# Designing a minibinder against AlgF

The target is the alginate biosynthesis protein AlgF from Pseudomonadota: MMSRLALIGAACLWGASSAWAADIPLYPTGPSEDSAFLRFFNAGSGVLELKAQGSGASLSVSEQARASDFLSVPAGKPVKGSLKQGGHEQALDVSVEPGEFATVFGLPDAPQGLRLVTLREQPDDFNALKASLAFYSLDASCADAGVQVAGRAVDIFKGVADGSLQRRSINPLKLAVQLRCAGASVGAPLELGELAAGQRYSLFLVPSAQGPKLFWAQDTLSN

The starting binder has 63 residues: SYEDLTKEEKRLAFFIFLYNSEISNILSKSKELSKGDIKKIISNLEKIIEYAKKLIEKLKKRL

The two are predicted to dock like this:
């Protein structure tokens, strides 16, 4: 009740006079589409390199910053090109619907060396007093994938199917998490630091040579 | 309450919030705003205005 109403009120305070200005046209303003966003995640070794078809644009996603910003893309239109990593290449052909946030994962894969998986969401959470946390589950060897608060038997995510994602609001706090597979802790706790109110974050469960691995990033828009 | 908004109204409110959150993130990270930071803030403000106008139109239909 409190935080969502405050967000709408805060947005009005940000631009109150312009938000309800008398110059709103009799008809809706010209056609516009909801924004569409595309992010890339490097789950493998070495640089994941995107080359966009047509525009000549390129993007490099390092191991040190495995998640790109969400890039604004033309809604409903294919984004084509290639993704390369470690001498392996896969064709990119993805469209993102209006209001959709898509993440293309470059996963390690023995036969092709690089496998692309896309996960999508259309979020509508906007609680200004909470942090928003997602969990992307992409390691089939992690049965009953879940995430707990580190050092406590408190589930944040539980039973998240391979090839899916979940998102939830949590109180803004300093957070460390523990990956759970088949009811057992896997790997060391992951420290996220201070999660800020009104900000969005992602956890990424991906396969690795050392077994299931958990990474994190703040969700940011391309600048 | 929030639960009284339609699905479309919630989406419009979400985008207003998203772009405002991006401005807050820029301001929290920058001691002094670069020209690039200012351009990004302006771009996000323009998006907030666009979505606020859409939400106003939806809400007016309920009057």
């Amino acid at each position: 009740m409190m935080s969502r109403l405050a967000l709408i009120g805060a947005a009005c305070l940000w631009g109150a006079s312009s938000a309800w200005a008398a110059d709103i046209p009799l008809y809706p303003t010209g056609p516009s589409e909801d924004s569409a966003f595309l992010r890339f995640f490097n789950a493998g070794s070495g640089v994941l390199e995107l080359k966009a078809q047509g525009s000549g644009a390129s993007l490099s996603v390092s191991e040190q910053a495995r998640a790109s910003d969400f890039l604004s893309v033309p809604a409903g239109k294919p984004v084509k090109g290639s993704l390369k990593q470690g001498g392996h290449e896969q064709a990119l052909d993805v469209s993102v619907e209006p209001g959709e946030f898509a993440t293309v994962f470059g996963l390690p894969d023995a036969p092709q060396g690089l496998r692309l998986v896309t996960l999508r969401e259309q979020p509508d959470d906007f609680n200004a007093l909470k942090a928003s946390l997602a969990f992307y589950s992409l390691d089939a060897s992690c049965a009953d994938a879940g995430v707990q608060v580190a050092g406590r038997a408190v589930d944040i995510f539980k039973g998240v199917a391979d090839g899916s994602l979940q998102r939830r609001s949590i109180n803004p706090l300093k957070l460390a998490v523990q990956l759970r597979c088949a009811g057992a802790s896997v790997g060391a706790p992951l420290e996220l630091g201070e999660l800020a109110a009104g900000q969005r974050y992602s956890l990424f469960l991906v396969p690795s040579a050392q077994g299931p691995k958990l990474f994190w990033a703040q969700d940011t828009l391309s600048n | 309450s929030y639960e009284d908004l339609t699905k479309e109204e919630k989406r419009l409110a979400f985008f207003i919030f998203l772009y405002n959150s991006e401005i807050s993130n820029i301001l929290s990270k920058s001691k002094e705003l670069s020209k690039g930071d200012i351009k990004k803030i302006i771009s996000n403000l323009e998006k907030i205005i666009e979505y606020a106008k859409k939400l106003i139109e939806k809400l007016k239909k309920r009057l």

The binder meets the site with two helices. On helix 1, Phe14, Phe15, Phe17, Leu18 and Tyr19 cover a largely hydrophobic target surface that includes Phe37, Phe101, Phe126 and Leu221. Polar contacts flank this patch: binder Arg11 pairs with target Asp34, while binder Ser21 and Asn25 reach target Gly198, Gln199 and Gln218. Helix 2 touches target Ser32, Ser35 and Asn223.

All structures here are computed rather than measured, so every effect on binding is a prediction. Each candidate carries mutations in the binder and is compared with its parent, the best design so far, called the incumbent.

## 1. N20Y+S24H

On helix 1, Asn20 has no stable target contact and Ser24 only grazes target Gln199. The candidate ranks about level with the incumbent and is not kept. Tyr20 finds no partner and His24 still just brushes Gln199, so the extra bulk seems to add little, although binder Glu22 now touches target Thr220.

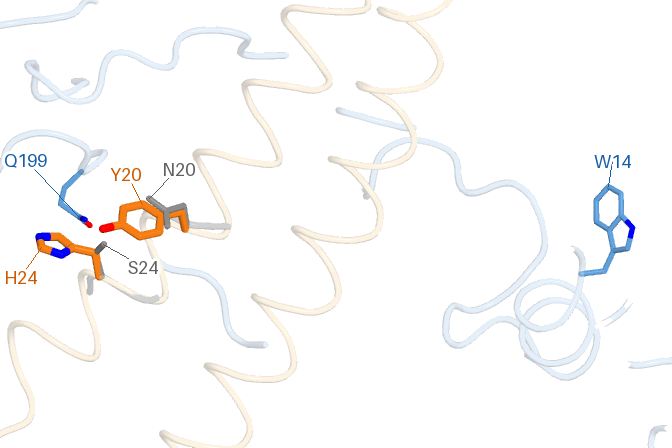
N20Y+S24H near target Trp14 and Gln199, with old side chains gray, new ones orange and target residues blue. Here and below, any dashes link polar atoms that lie close in one sampled model; some don't hold up in repeat predictions, and the text doesn't count them.

## 2. N20Y+Y51H

The unengaged Asn20 now changes alongside Tyr51, which hydrogen-bonds from helix 2 to the backbone of target Ser35. Predicted binding is essentially unchanged, and the incumbent stays. His51 makes no lasting contact, but the binder shifts and its Lys54 bonds to the backbone of target Glu33, perhaps compensating.

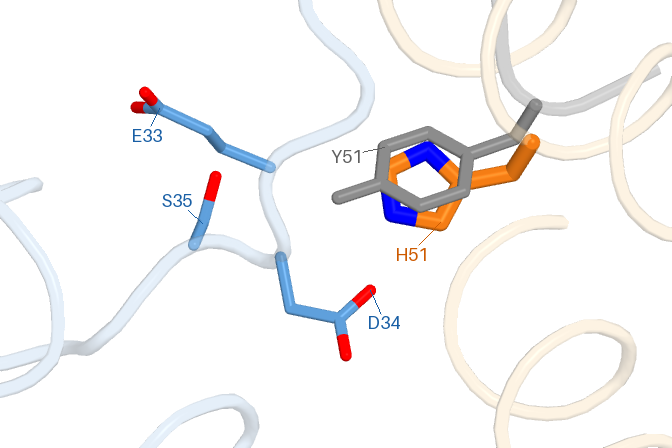
Y51H beside target Glu33, Asp34 and Ser35.

## 3. E22Q+N25D

On helix 1, Glu22 rests against target Leu221 and Asn25 hydrogen-bonds to target Gln218. This candidate ranks higher and becomes the incumbent.

Gln22 keeps the packing and adds a hydrogen bond to the Leu221 backbone, plausibly because an amide can donate where a carboxylate cannot. Asp25 retains Gln218 and also leans on target Gln199. The pose shifts, costing binder Ser21 its bond to target Gly198. Either mutation, or both, could account for the gain.

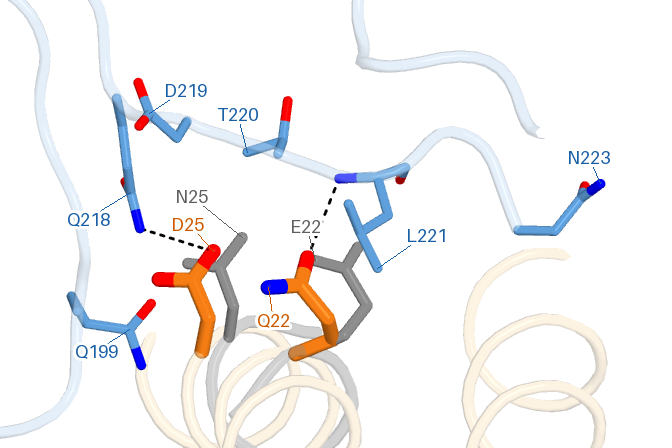
E22Q+N25D with target Gln199, Gln218 and Leu221.

## 4. K29Q+E57A

In the new incumbent, Lys29 on helix 1 hydrogen-bonds to target Gln218, while Glu57 on helix 2 has no target partner. The pair is predicted to impair binding severely. Neither new residue engages the target, and binder Gln22 loses its bond to target Leu221. The missing lysine contact is a likely cause, though an indirect effect of Ala57 is possible.

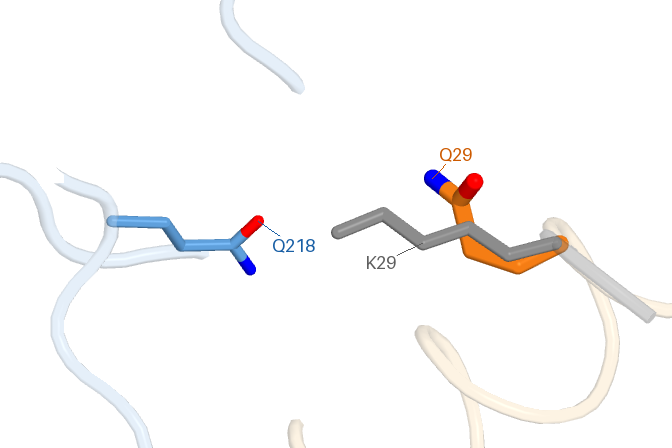
K29Q next to target Gln218.

## 5. F17M+S21R

Phe17 lies against target Phe126, and the backbone of Ser21 bonds to target Gln199. The candidate underperforms in silico. Met17 still meets Phe126, and Arg21 touches Gln199 and bonds to the backbone of target Gly198. However, the binder shifts, and its Leu18, Tyr19 and Gln22 lose interactions with target Phe101 or Leu221. These central losses may outweigh the gains at the edge.

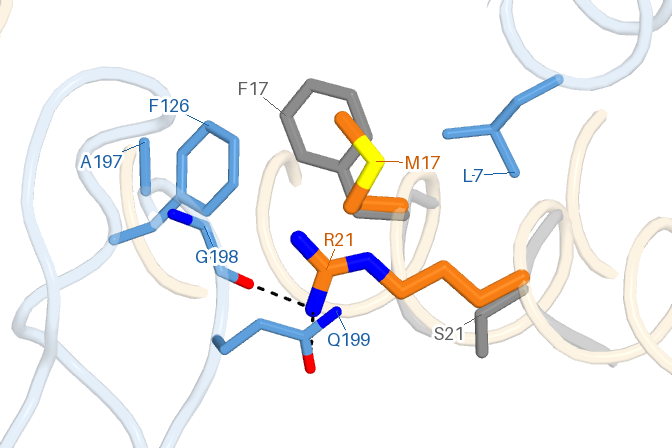
F17M+S21R near target Phe126, Gly198 and Gln199, with the old binder overlaid on the new pose.

## 6. K29E+K47Q

Lys29 bonds to target Gln218, whereas Lys47 on helix 2 only skims target Ser35. The candidate ranks far lower, with no reliable placement on the target. Glutamate cannot replace lysine as a hydrogen-bond donor, and the result fits candidate 4 in suggesting that a long, cationic side chain suits position 29. Neither candidate tests that alone.

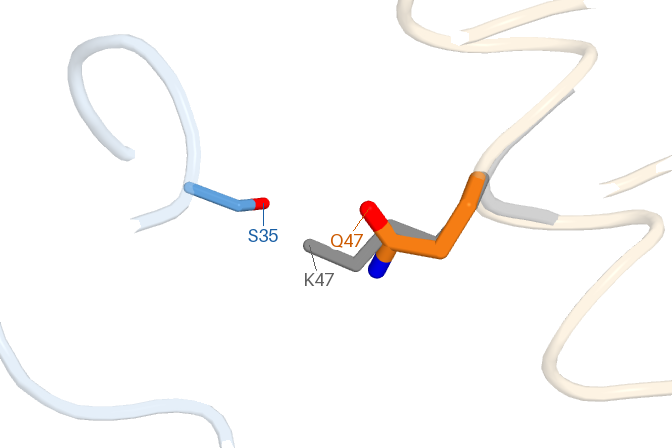
K47Q near target Ser35, overlaid on the earlier pose.

## 7. F14R+D25Q

Phe14 nestles among target Phe101, Pro123, Phe126 and Arg200, and Asp25 contacts target Gln199 and Gln218. A large drop in rank follows. Arg14 touches only target Pro123 and Asp124. Gln25 bonds to target Gln199 and the Asp219 backbone, but binder Lys29 lets go of Gln218. A positive charge probably fits poorly among aromatic rings and beside another arginine.

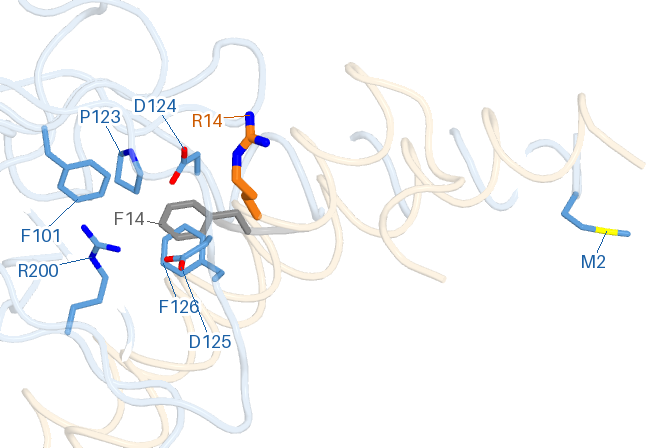
F14R among target Phe101, Pro123, Asp124, Phe126 and Arg200.

## 8. D25T+Y51R

Asp25 engages target Gln199 and Gln218, while Tyr51 rests on target Asp34 and bonds to the Ser35 backbone. This combination badly underperforms in silico, and its pose is too uncertain to read. Threonine's low helix propensity or the loss of the tyrosine ring might contribute.

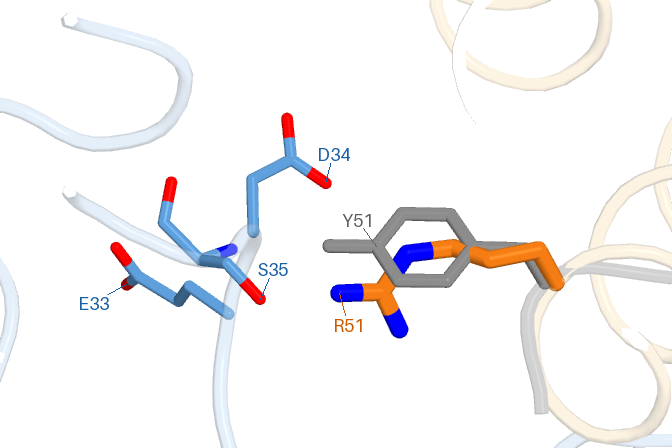
Y51R near target Glu33, Asp34 and Ser35, overlaid on the earlier pose.

## 9. I16T+Y51D

Ile16 on helix 1 makes no persistent target contact, and Tyr51 sits against target Asp34 and Ser35. The mutations are predicted to impair binding greatly, and no dependable complex emerges. Asp51 could be repelled by target Glu33 and Asp34, while Thr16 could weaken the binder's own fold.

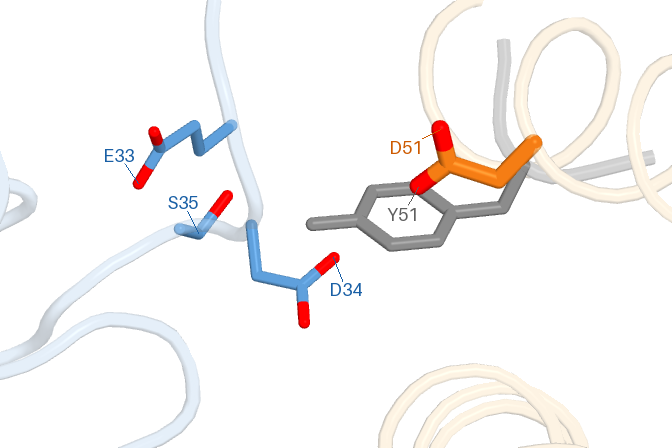
Y51D near target Glu33, Asp34 and Ser35, overlaid on the earlier pose.

## 10. F15Q+Q22E

Phe15 contacts target Phe37, Gly99 and Phe101, and Gln22 holds target Leu221. The rank hardly moves, so the incumbent stays. The binder, however, adopts a different pose, with Gln15 bonding to the backbone of target Ser72 and Glu22 against target Pro74 and Lys77. The tie therefore says little about whether the original pose can spare Phe15.

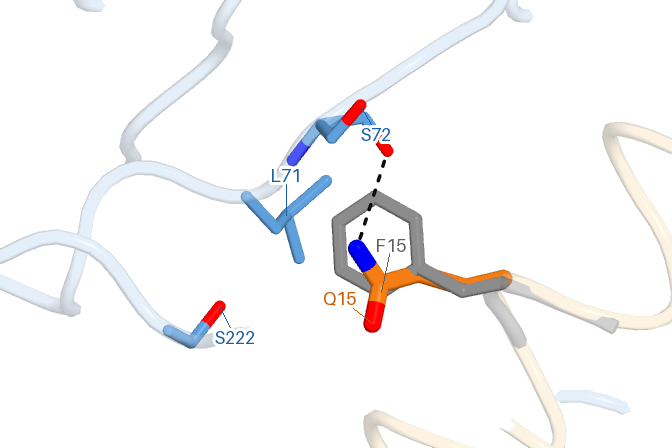
F15Q near target Leu71, Ser72 and Ser222, with the old binder overlaid on the new pose.

## 11. F17L+L18D

Phe17 touches target Phe126, and Leu18 lies between target Phe101 and Leu221. The candidate ranks much lower and has no well-defined binding mode. Burying aspartate in a hydrophobic patch is the likeliest problem, though losing the ring at position 17 may add to it.

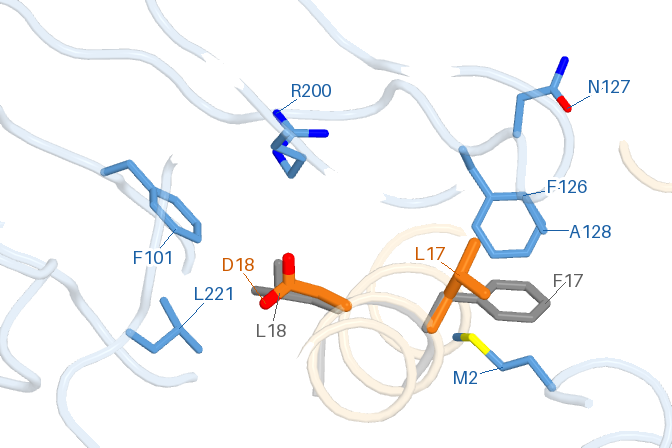
F17L+L18D near target Phe101, Phe126 and Leu221, overlaid on the earlier pose.

## 12. R11K+Q22F

Arg11 forms a salt bridge with target Asp34, and Gln22 bonds to the backbone of target Leu221. In silico, the pair underperforms by a wide margin, leaving the pose unresolved. Lysine preserves the charge, so suspicion falls more on Phe22, whose bulky side chain cannot make the amide's hydrogen bond.

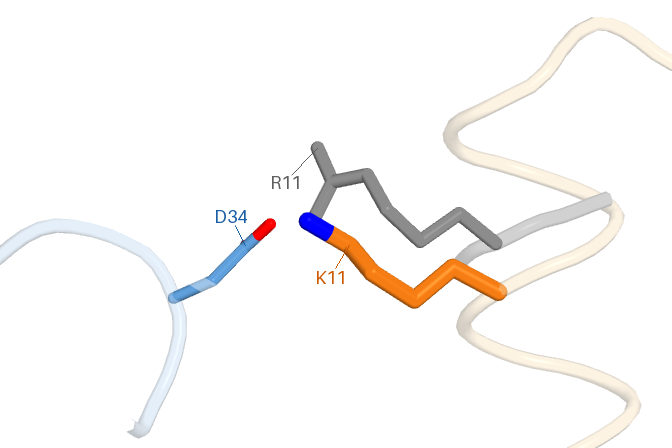
R11K beside target Asp34, overlaid on the earlier pose.

## 13. I16P+I56V

Neither Ile16 on helix 1 nor Ile56 on helix 2 has a stable target contact. The candidate ranks far below the incumbent. The replacements also make none, so contacts do not explain the result. Proline lacks a backbone amide hydrogen and may disrupt the helix that presents the hydrophobic face.

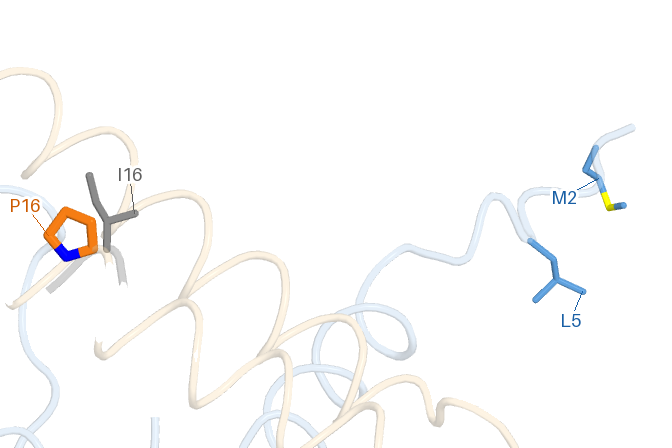
I16P with target Met2 and Leu5.

## 14. Y19L+D25H

Tyr19 bonds to target Ser35 and lies against Phe37 and Leu221, while Asp25 meets target Gln199 and Gln218. The change is predicted to impair binding strongly. Leu19 keeps only Leu221. His25 retains both partners, but in the shifted pose binder Lys29 and Tyr51 lose their hydrogen bonds. Leucine probably cannot replace tyrosine's ring and hydroxyl, and histidine may disturb Lys29 a turn away.

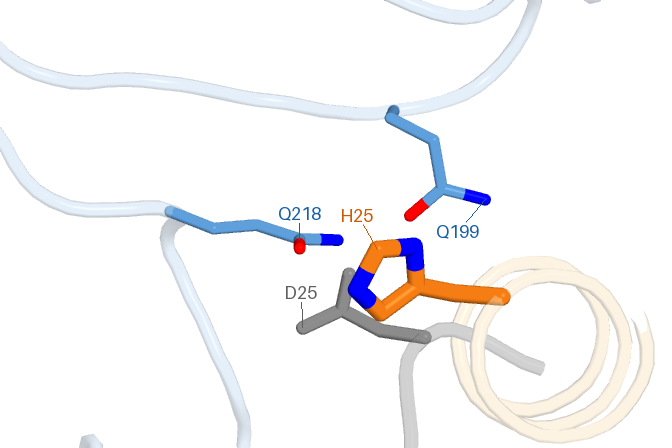
D25H beside target Gln199 and Gln218.

## 15. R11Q+E50D

Arg11 pairs with target Asp34, and Glu50 on helix 2 lightly touches target Ser32. The candidate outperforms the incumbent in silico and replaces it.

Gln11 gives up the salt bridge, bonds to the backbone of target Pro98 and rests on Gly99. Asp50 only brushes target Pro31 and Ser32. As the pose shifts, binder Ser21 regains target Gly198, binder Tyr51 moves its bond to the target's Asp34 backbone, and binder Tyr19 loses its bond to target Ser35. The gain may come from this reseating, though neither mutation is isolated.

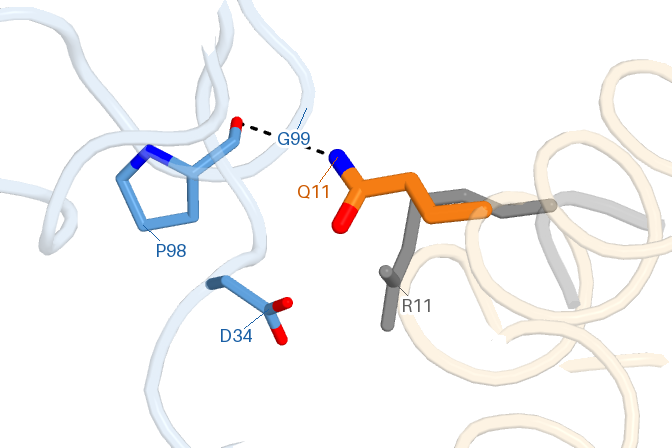
R11Q with target Asp34, Pro98 and Gly99.

## 16. Q11L+D50S

Gln11 contacts target Pro98 and Gly99, while Asp50 grazes target Pro31 and Ser32. This candidate ranks lower. Leu11 still touches Gly99, but its side chain cannot hydrogen-bond to Pro98. Ser50 gains bonds to the Pro31 and Ser32 backbone, which apparently do not offset that loss and the accompanying shift.

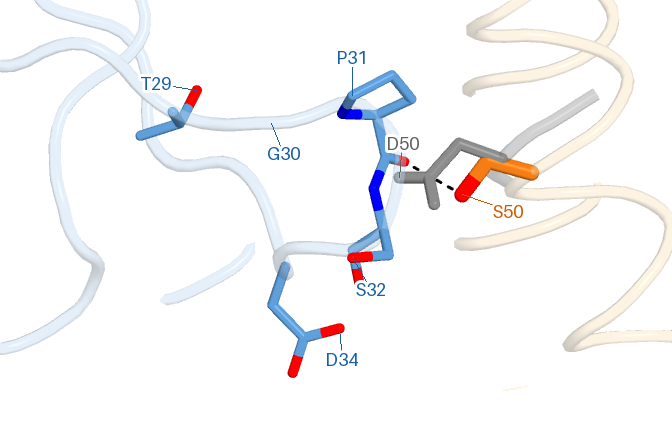
D50S beside target Pro31 and Ser32.

## 17. E8P+K47I

Glu8, near the start of helix 1, has no target partner, and Lys47 now forms a salt bridge with target Asp34. The pair is predicted to improve binding and is carried forward.

Ile47 settles against target Asn223, as does binder Asn44, and binder Tyr51 returns to target Ser35. This packing may be worth more than the salt bridge. Pro8 makes no stable contact but could help indirectly, since proline is much better tolerated at the start of a helix than in the middle.

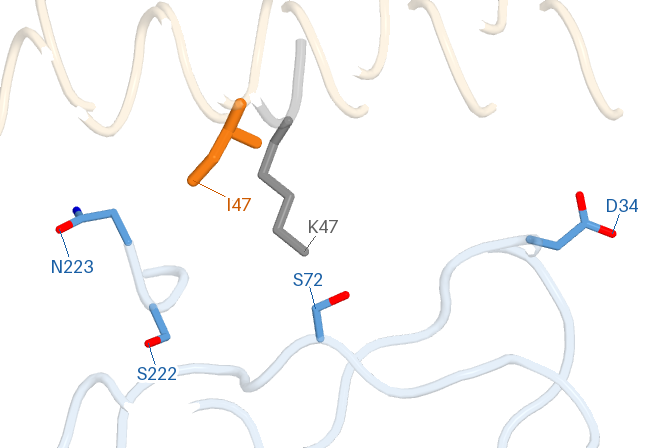
K47I with target Asp34, Ser72, Ser222 and Asn223.

## 18. Q11R+K54N

Gln11 bonds to the backbone of target Pro98. Lys54 on helix 2 bonds to the backbone of target Gly30 and Glu33 and lies along Pro31. The candidate ranks far lower and cannot be placed with confidence. Earlier incumbents accommodate Arg11, which points toward asparagine being too short to replace Lys54, although arginine may no longer suit the reseated binder.

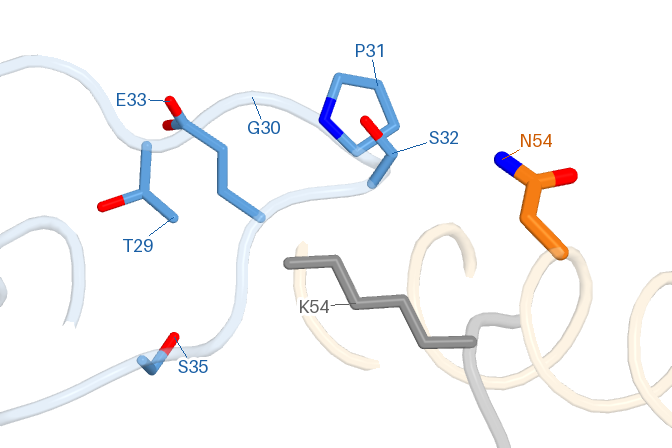
K54N near target Gly30, Pro31 and Glu33, overlaid on the earlier pose.

## The best design

Candidate 17 is the overall best. It carries E8P+R11Q+E22Q+N25D+K47I+E50D, ranks far higher than the start and has a confidently predicted interface.

Its sequence is: SYEDLTKPEKQLAFFIFLYNSQISDILSKSKELSKGDIKKIISNLEIIIDYAKKLIEKLKKRL

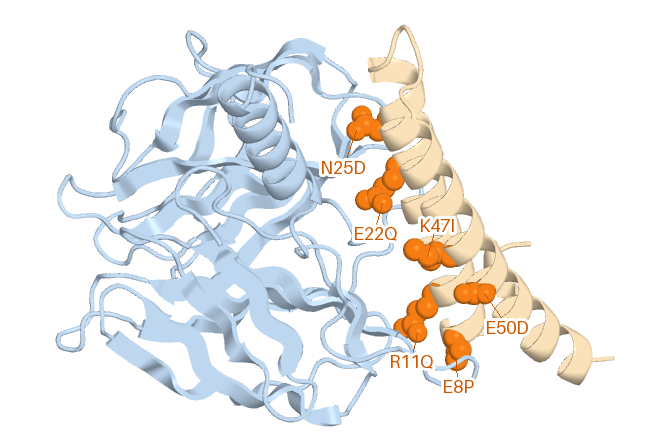
The final complex, with the target pale blue, the binder pale orange and side chains that differ from the start as orange spheres.

## What AlgF wants from a binder

The predictions favor an intact helix with an aromatic and aliphatic face: binder Phe14, Phe15, Phe17, Leu18 and Tyr19 over target Phe37, Phe101, Phe126 and Leu221. Around it they favor hydrogen bonds to the target backbone, from glutamine at 11 to Pro98, serine at 21 to Gly198 and glutamine at 22 to Leu221. Aspartate at 25 and lysine at 29 hold target Gln218.

On helix 2, the preferred design has isoleucine at 47 against target Asn223, tyrosine at 51 by target Ser35, and lysine at 54 reaching the target loop from Gly30 to Glu33. Histidine appears tolerable at 51, and a salt bridge to target Asp34 appears dispensable.

Because the mutations come in pairs, individual preferences remain inferences. With that caution, the predictions argue against charge at binder positions 14, 18 and 51, a bulky ring at 22, proline in the middle of helix 1, and shorter replacements for Tyr19, Lys29 or Lys54.